# Side-chain swaps in an antibody against a DUF2521 protein

The target is a DUF2521 domain-containing protein from Bacillaceae.

Target sequence: MNVITTFEDRRRKKQWNFERQVLRKLSLSKIRGYIHMHFPSVFEKHQKLGSSFAEDACIDFAIDAYLLGAEFSRFGYYGETEVLVRRRCQEEYNEQINHLYDQLSGWLFKYEQDDHFFALCESFILFWWEKGFQEGEKRYRMKLN

Starting antibody Fv, numbered sequentially along each chain: VH: EVQLQESGPSLVKPSQTLSLTCSVTGDSVTSGIWSWIRKFPGNKLEYMGYIFDDGSTEYHPSLKSRISITRDTSKNQYYLQLNSVTTEDTATYYCASTSKSVWGAGTTVTVSS VL: DIVLTQSPATLSVTPGDSVSLSCRASQSVRSFLHWYQQKSHESPRLLIKYASQLQSGIPSRFSGSGSGTDFTLSINSVETEDFGMYFCQQAYDFPLTFGGGTKLEIK

Computed backbone of the complex, before any changes:
């Protein structure tokens, strides 16, 4: 019997359970609300065409940012600031921002494709990263206390 | 062009339920965020709650126990119900498209014996 | 809830004056702050989105600035049609909230 293989299986199951638990606190309606407030032109266009592709993409980006924040939240529990913790996952964090920007830029009206739009994409990823970080940190605090 | 119009009673007695209707033209109530906002006599504005494109709702925490926002997609209308009103609920009530920042004309509701 | 504090509560000016209205948030709302104007017997009208984006049809004498917690609406050379109530509103987190308003009135 390979004890190492059994140990790795338990670790994967624990990580998956953690992610599932933090996702229970994530409200799809609040994600949609945030999207509709800040990217309304994208959704107005897709609604008129009968498509939900852009909304589904934004929801996926929000979930990914939320899970990234939650994954690194133990460092916040151990005393690091959110800024320092975000540096630990900076590459993936920045990739999420750039992918969101690239995905949405093809659907914007010309007058919405300026420096402001990239900042909106950055703020969207940061907002959900922070929500995931806060929820993950809360769960570590409850589990260890 | 999106237009919103509130309708309902102008006078409601304390402890009763305030019920308002928002009739929407030029857009679908299943698209974007639709809200109820009220303005108190002292010019204070308060978002009361929101109904989202999937029919889910979010309410102001102070109102959560007595507010209900619903819609009828076939009539392109959405509704406010506020239970157990008091004189402190006297206000001008607006429906609005929060996504497009377009407001109805507003309807003044007085809560008085 | 994110509290927005507007000051002054009332601002009395003569047409032609330039004025600044302040809005301060209890926590950072980044740039997610909007400005509305409401004249007597009218619905609120959006002037500025995202702290500084002047909306279509709004005169260029209006401008906005700020980020984080401190925001300013400026009116360069006030006109008689500008008198009324001004509200800031944060669009950062639910519940969405308004400031208490500033009344701009003729001196």

All structures and binding outcomes here come from computation, not measurement.

## Round 1: VL glutamine 53 to isoleucine

Problem: VL Gln53 rests against target His116 and hydrogen-bonds to it. How does a nonpolar replacement fare?

Solution: The calculation strongly favors it, making this the current lead. VL Ile53 has no steady contact, but VL Lys49 gains a salt bridge to target Glu44, and VL Tyr50 trades target His38 and Leu120 for Pro40. The benefit may be indirect.

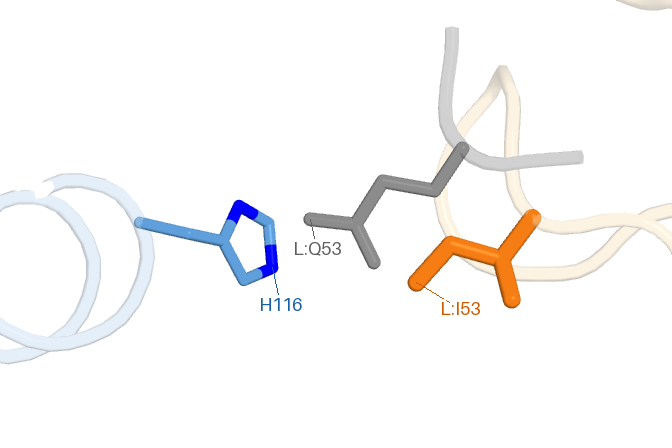
VL glutamine 53 to isoleucine near target His116, with the old side chain gray, the new orange and target residues blue. Dashes in these pictures mark polar contacts in a single prediction; the discussion ignores those that don't recur across predictions.

## Round 2: VH serine 56 to tyrosine

Problem: VH Ser56 hydrogen-bonds to target Ser29. What does a larger hydroxyl-bearing residue do?

Solution: It is predicted to bind far more weakly, with no reliable placement on the target. The ring may be too bulky here.

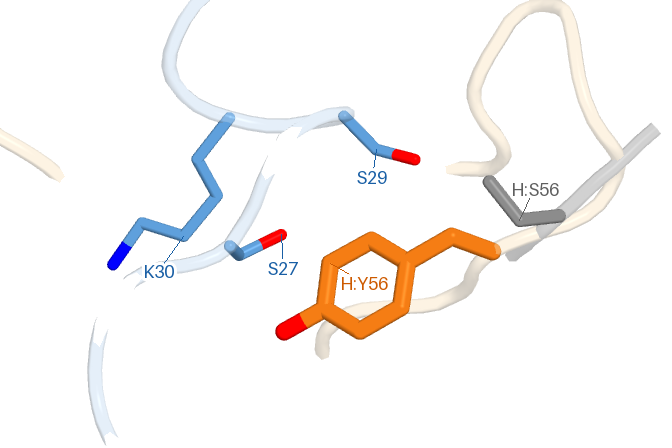
VH serine 56 to tyrosine, with target Ser27, Ser29 and Lys30.

## Round 3: VL phenylalanine 32 to leucine, phenylalanine 94 to glycine

Problem: VL Phe32 touches target His38 and Leu120. VL Phe94 contacts target Lys30, Tyr34 and Met37, its backbone hydrogen-bonding to Tyr34. What follows without both rings?

Solution: The pair is far inferior by the score, and its pose is uncertain. Lost nonpolar surface is a plausible cause, though neither swap is isolated.

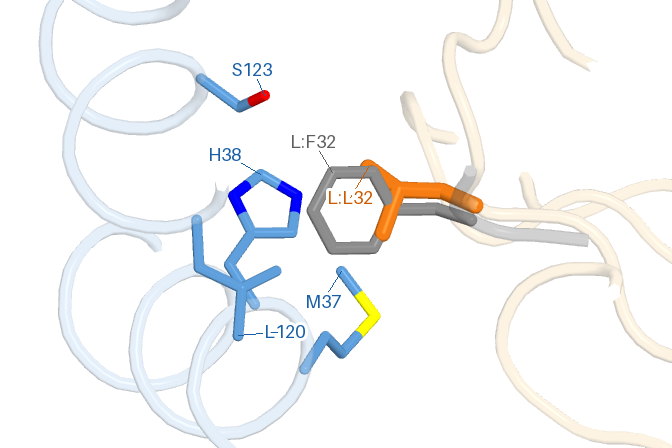
VL phenylalanine 32 to leucine, overlaid on the earlier pose near target His38 and Leu120.

## Round 4: VH phenylalanine 52 to tyrosine

Problem: VH Phe52 lies against target Ser29, Lys30 and Gly33. Does one added hydroxyl matter?

Solution: The calculation strongly disfavors it. VH Tyr52 keeps the first two contacts but loses Gly33. Despite some new packing elsewhere, the VL Lys49 salt bridge and backbone hydrogen bonds from VL Tyr92 and Phe94 disappear. The hydroxyl may disturb a close fit.

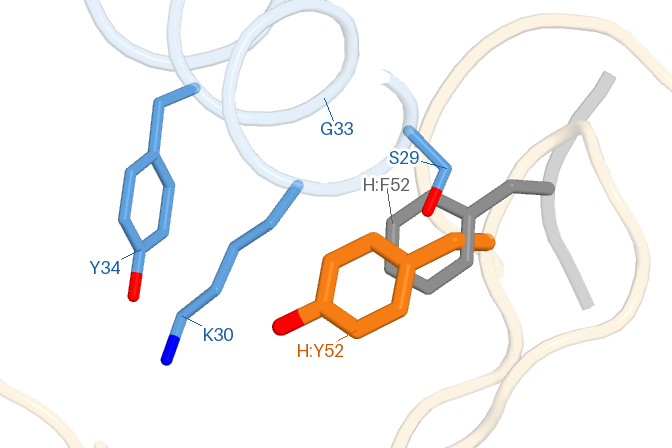
VH phenylalanine 52 to tyrosine, with target Ser29, Lys30 and Gly33.

## Round 5: VH serine 99 to alanine, VL leucine 96 to valine

Problem: VH Ser99 grazes target Glu44, and VL Leu96 meets target Met37. What does trimming both do?

Solution: Predicted binding is much weaker, and no clear pose emerges. Valine may fall short of the methionine, or the serine hydroxyl may matter.

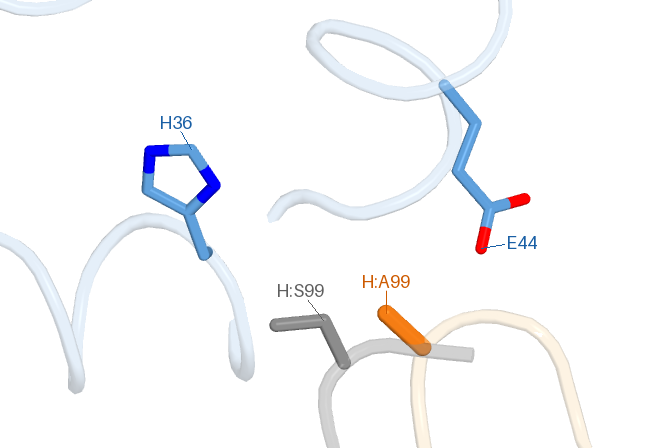
VH serine 99 to alanine, overlaid on the earlier pose near target His36 and Glu44.

## Round 6: VL tyrosine 92 to glutamine

Problem: VL Tyr92 leans on target Phe127, and its backbone hydrogen-bonds to target His38. How does glutamine compare?

Solution: By the score it is far inferior, without a dependable pose. Glutamine retains the backbone groups, so the missing aromatic side chain probably accounts for the drop.

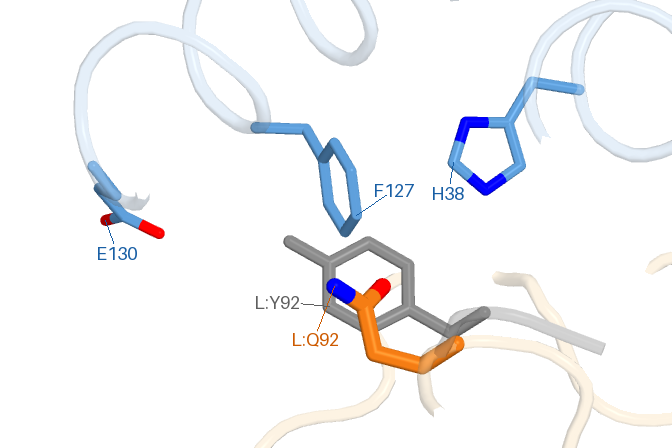
VL tyrosine 92 to glutamine, overlaid on the earlier pose near target His38 and Phe127.

## Round 7: VL arginine 30 to tyrosine, tyrosine 92 to serine

Problem: VL Arg30 hydrogen-bonds to target Ser123 and touches Leu126; VL Tyr92 meets target Phe127 and His38. What if the ring changes position?

Solution: This is heavily disfavored by the calculation, which cannot settle on a pose. Removing VL Tyr92 could suffice, as round 6 suggests.

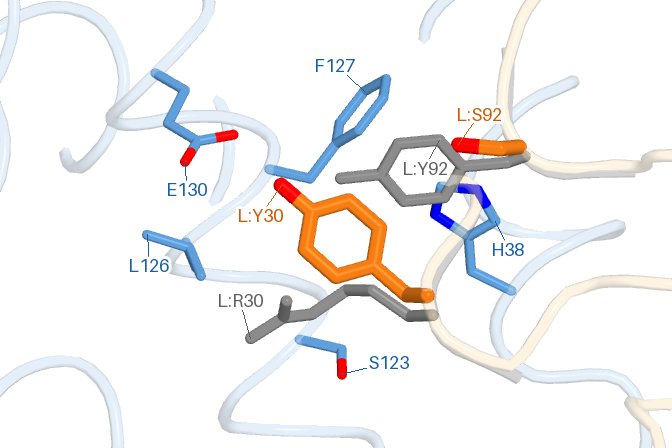
VL arginine 30 to tyrosine and tyrosine 92 to serine, overlaid on the earlier pose near target Ser123, Leu126 and Phe127.

## Round 8: VH isoleucine 33 to serine, aspartate 54 to asparagine

Problem: VH Ile33 covers target Gly33, and VH Asp54 forms a salt bridge with target Arg32. How do neutral polar replacements fare?

Solution: Much weaker binding is predicted, with placement unresolved. Serine offers less packing surface and asparagine lacks the charge; either could be responsible.

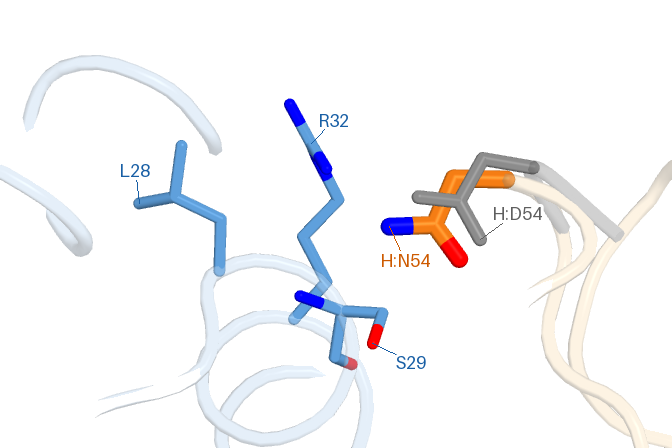
VH aspartate 54 to asparagine, overlaid on the earlier pose near target Arg32.

## Round 9: VL phenylalanine 32 to asparagine, phenylalanine 94 to glutamine

Problem: VL Phe32 contacts target His38 and Leu120, and VL Phe94 contacts target Lys30, Tyr34 and Met37. What happens with amides instead?

Solution: They prove far inferior by the score, leaving the pose in doubt. Together with round 3, this suggests at least one ring matters.

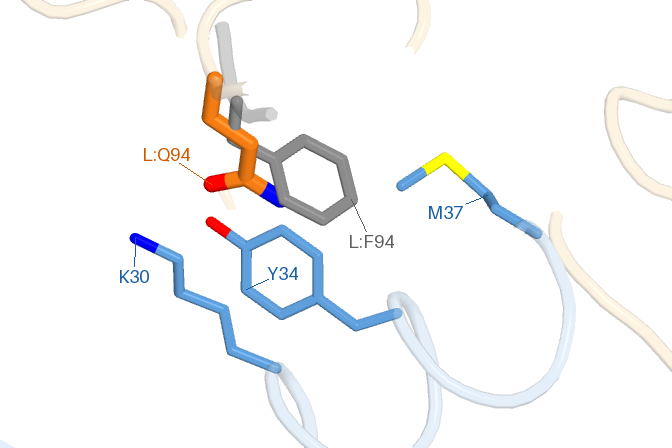
VL phenylalanine 94 to glutamine, overlaid on the earlier pose near target Lys30, Tyr34 and Met37.

## Round 10: VL tyrosine 92 to glutamine, aspartate 93 to threonine

Problem: VL Tyr92 meets target Phe127 and His38. VL Asp93 touches target Phe127, hydrogen-bonds to Tyr34 and pairs with Lys131. What does changing both do?

Solution: The calculation strongly disfavors the pair and finds no reliable pose. Threonine cannot form the salt bridge, but the glutamine swap is already costly alone.

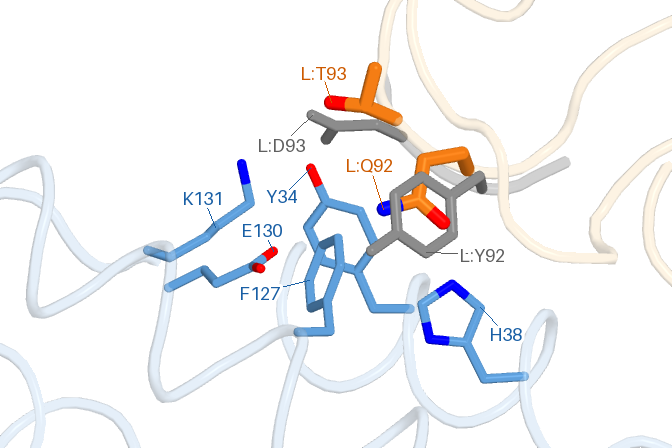
VL tyrosine 92 to glutamine and aspartate 93 to threonine, overlaid on the earlier pose near target Phe127 and Lys131.

## Round 11: VL phenylalanine 32 to tyrosine, tyrosine 92 to leucine

Problem: VL Phe32 touches target His38 and Leu120; VL Tyr92 meets target Phe127 and His38. How do these bulky replacements compare?

Solution: The variant is predicted to bind far more weakly, in no definite orientation. Leucine may substitute poorly for a flat ring, though the added hydroxyl could contribute.

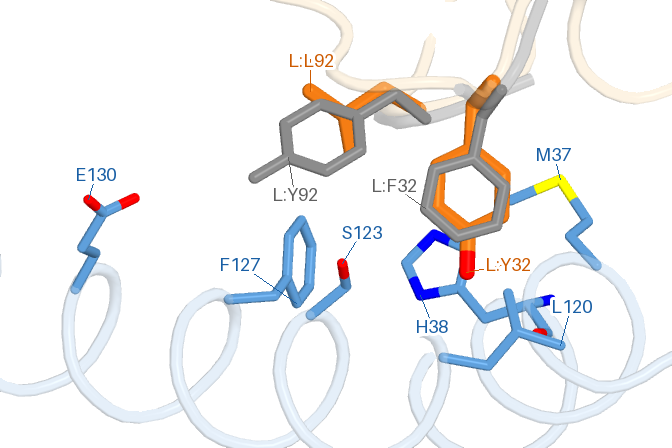
VL phenylalanine 32 to tyrosine and tyrosine 92 to leucine, overlaid on the earlier pose near target His38, Leu120 and Phe127.

## Round 12: VL arginine 30 to tyrosine, aspartate 93 to tryptophan

Problem: VL Arg30 contacts target Ser123 and Leu126; VL Asp93 contacts target Tyr34, Phe127 and Lys131. What if both charges become aromatics?

Solution: The result is far inferior by the score and cannot be placed reliably. Crowding or the lost salt bridge to target Lys131 may explain it.

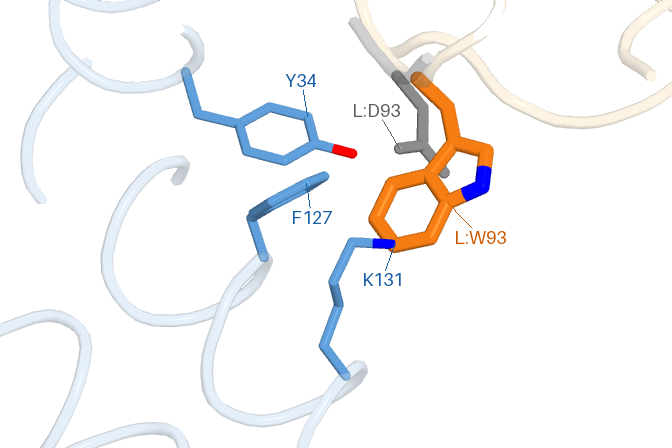
VL aspartate 93 to tryptophan, overlaid on the earlier pose near target Tyr34, Phe127 and Lys131.

## Round 13: VH serine 31 to asparagine, VL tyrosine 50 to methionine

Problem: VH Ser31 has no steady contact. VL Tyr50 touches target Pro40 and hydrogen-bonds to the target's Met37 backbone. How does this pair fare?

Solution: It is predicted to bind more tightly and becomes the current lead. The pose shifts: VL Met50 contacts target His38 and Leu120, while VH Asn31 stays unengaged. VH Asp53 no longer sits near the like-charged target Glu55. Flexible methionine may permit a better fit, but neither swap is tested alone.

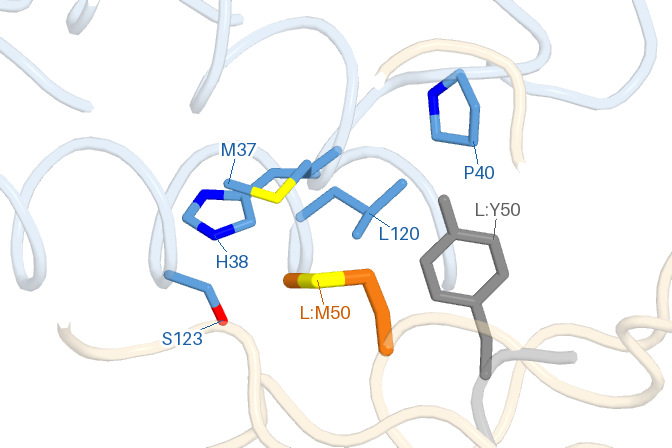
VL tyrosine 50 to methionine, with target Met37, His38, Pro40 and Leu120.

## Round 14: VL arginine 30 to glutamine, phenylalanine 32 to histidine

Problem: VL Arg30 now touches target Leu126 and pairs with Glu82 and Glu130, near the like-charged Arg86. VL Phe32 contacts target His38, Ser123 and Phe127. What do these swaps do?

Solution: The calculation favors them, and both join the current lead. VL Gln30 keeps target Leu126 and hydrogen-bonds to Glu130. VL His32 nestles against target Phe127 and Tyr34, hydrogen-bonding to the latter. Relieved repulsion and a polar ring may together outweigh the lost salt bridges.

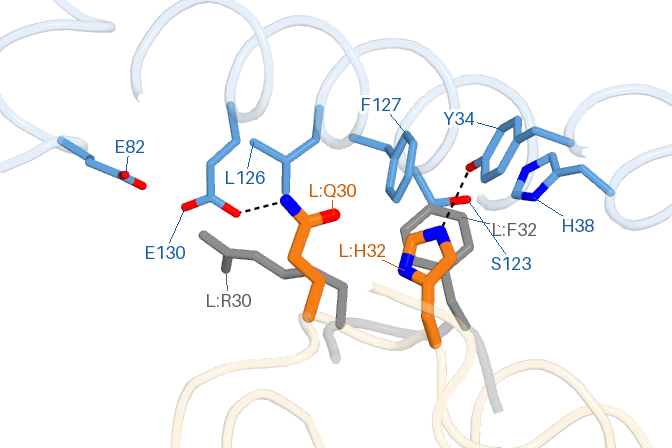
VL arginine 30 to glutamine and phenylalanine 32 to histidine, with target Tyr34, Leu126, Phe127 and Glu130.

## Round 15: VL glutamine 30 to tyrosine

Problem: VL Gln30 touches target Leu126 and hydrogen-bonds to Glu130. How does tyrosine compare?

Solution: Binding is predicted to be weaker. VL Tyr30 contacts target Ser123 and Leu126 but lacks the Glu130 bond. The pose shifts, and VL His32 leaves target Tyr34 and Phe127 for His38, suggesting the bulk disrupts its neighbor.

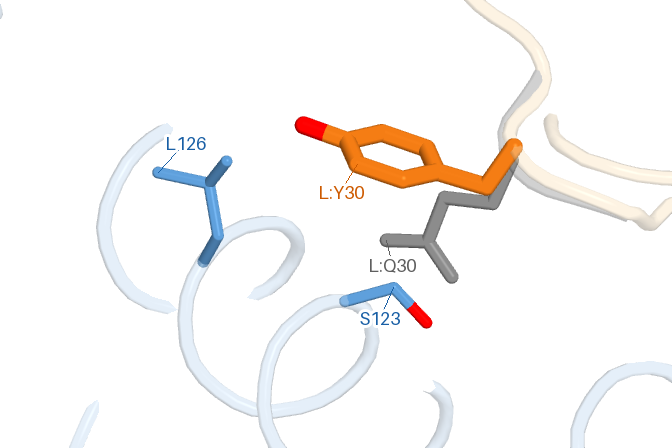
VL glutamine 30 to tyrosine near target Ser123 and Leu126, with the old binder overlaid on the new pose.

## Round 16: VH serine 56 to tyrosine, VL aspartate 93 to tyrosine

Problem: VH Ser56 now just brushes target Ser29, and VL Asp93 pairs with target Lys131. What do two tyrosines do?

Solution: They are strongly disfavored by the calculation, with no trustworthy pose. The VH swap repeats round 2, so the lost charge cannot be singled out.

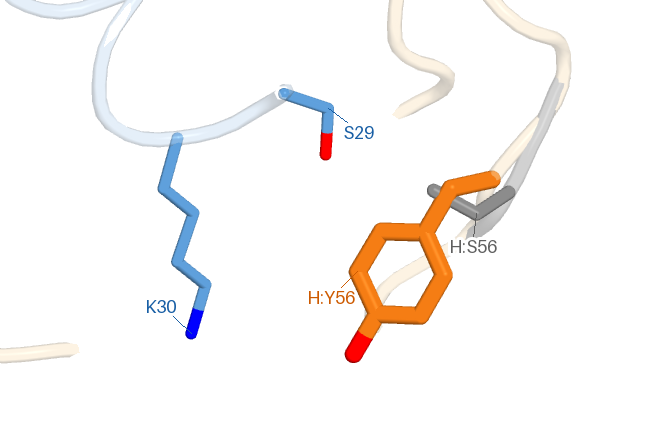
VH serine 56 to tyrosine, overlaid on the earlier pose near target Ser29 and Lys30.

## Round 17: VL isoleucine 53 to leucine, tyrosine 92 to leucine

Problem: VL Ile53 now contacts target His116 and Leu120. VL Tyr92 lies against target Phe127 and Lys131, hydrogen-bonding to Glu130, Gln134 and, through backbone, Lys131. How do leucines fare?

Solution: Predicted binding weakens greatly, and the pose becomes uncertain. Losing the tyrosine's ring and hydroxyl seems likelier to matter than the change of isomer.

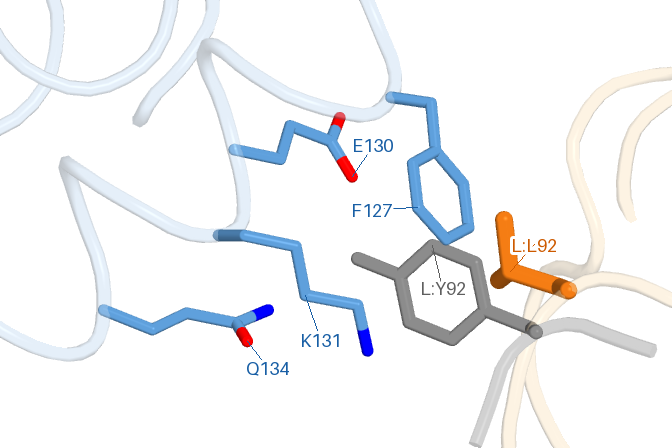
VL tyrosine 92 to leucine, with target Phe127, Glu130, Lys131 and Gln134.

## What this target wants from a binder

The best design comes from round 14 and carries VH Asn31 and VL Gln30, His32, Met50 and Ile53. It is far superior to the start by the score, with a confidently modelled interface.

Final sequence: VH: EVQLQESGPSLVKPSQTLSLTCSVTGDSVTNGIWSWIRKFPGNKLEYMGYIFDDGSTEYHPSLKSRISITRDTSKNQYYLQLNSVTTEDTATYYCASTSKSVWGAGTTVTVSS VL: DIVLTQSPATLSVTPGDSVSLSCRASQSVQSHLHWYQQKSHESPRLLIKMASILQSGIPSRFSGSGSGTDFTLSINSVETEDFGMYFCQQAYDFPLTFGGGTKLEIK

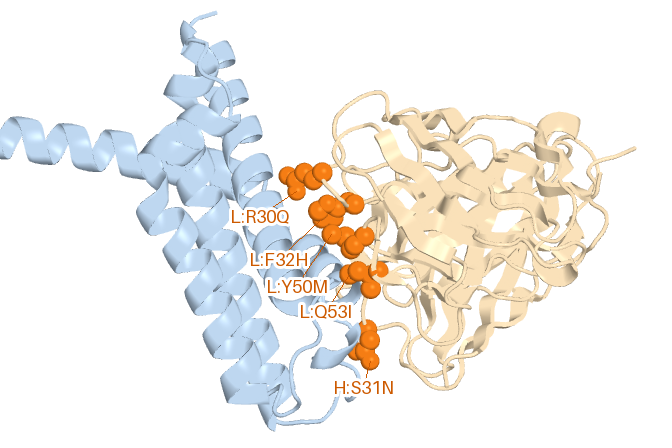
The final complex, with the target pale blue, the binder pale orange and changed side chains as orange spheres.

On this helical surface, the predictions favor tyrosine at VL 92 against target Phe127, a hydrogen-bonding ring at VL 32 beside target Tyr34, and a neutral amide at VL 30 near target Glu130. They favor nonpolar side chains at VL 50 and 53, along target His38, His116 and Leu120.

Phenylalanines at VH 52 and VL 94 flank target Lys30, and VH Ile33 covers target Gly33. Acidic VH Asp53, VH Glu58 and VL Asp93 pair with target Arg32, Lys30 and Lys131, respectively, though none is tested alone.

The predictions disfavor tyrosine at VH 52, VH 56 and VL 30, and every tested variant lacking VL Tyr92.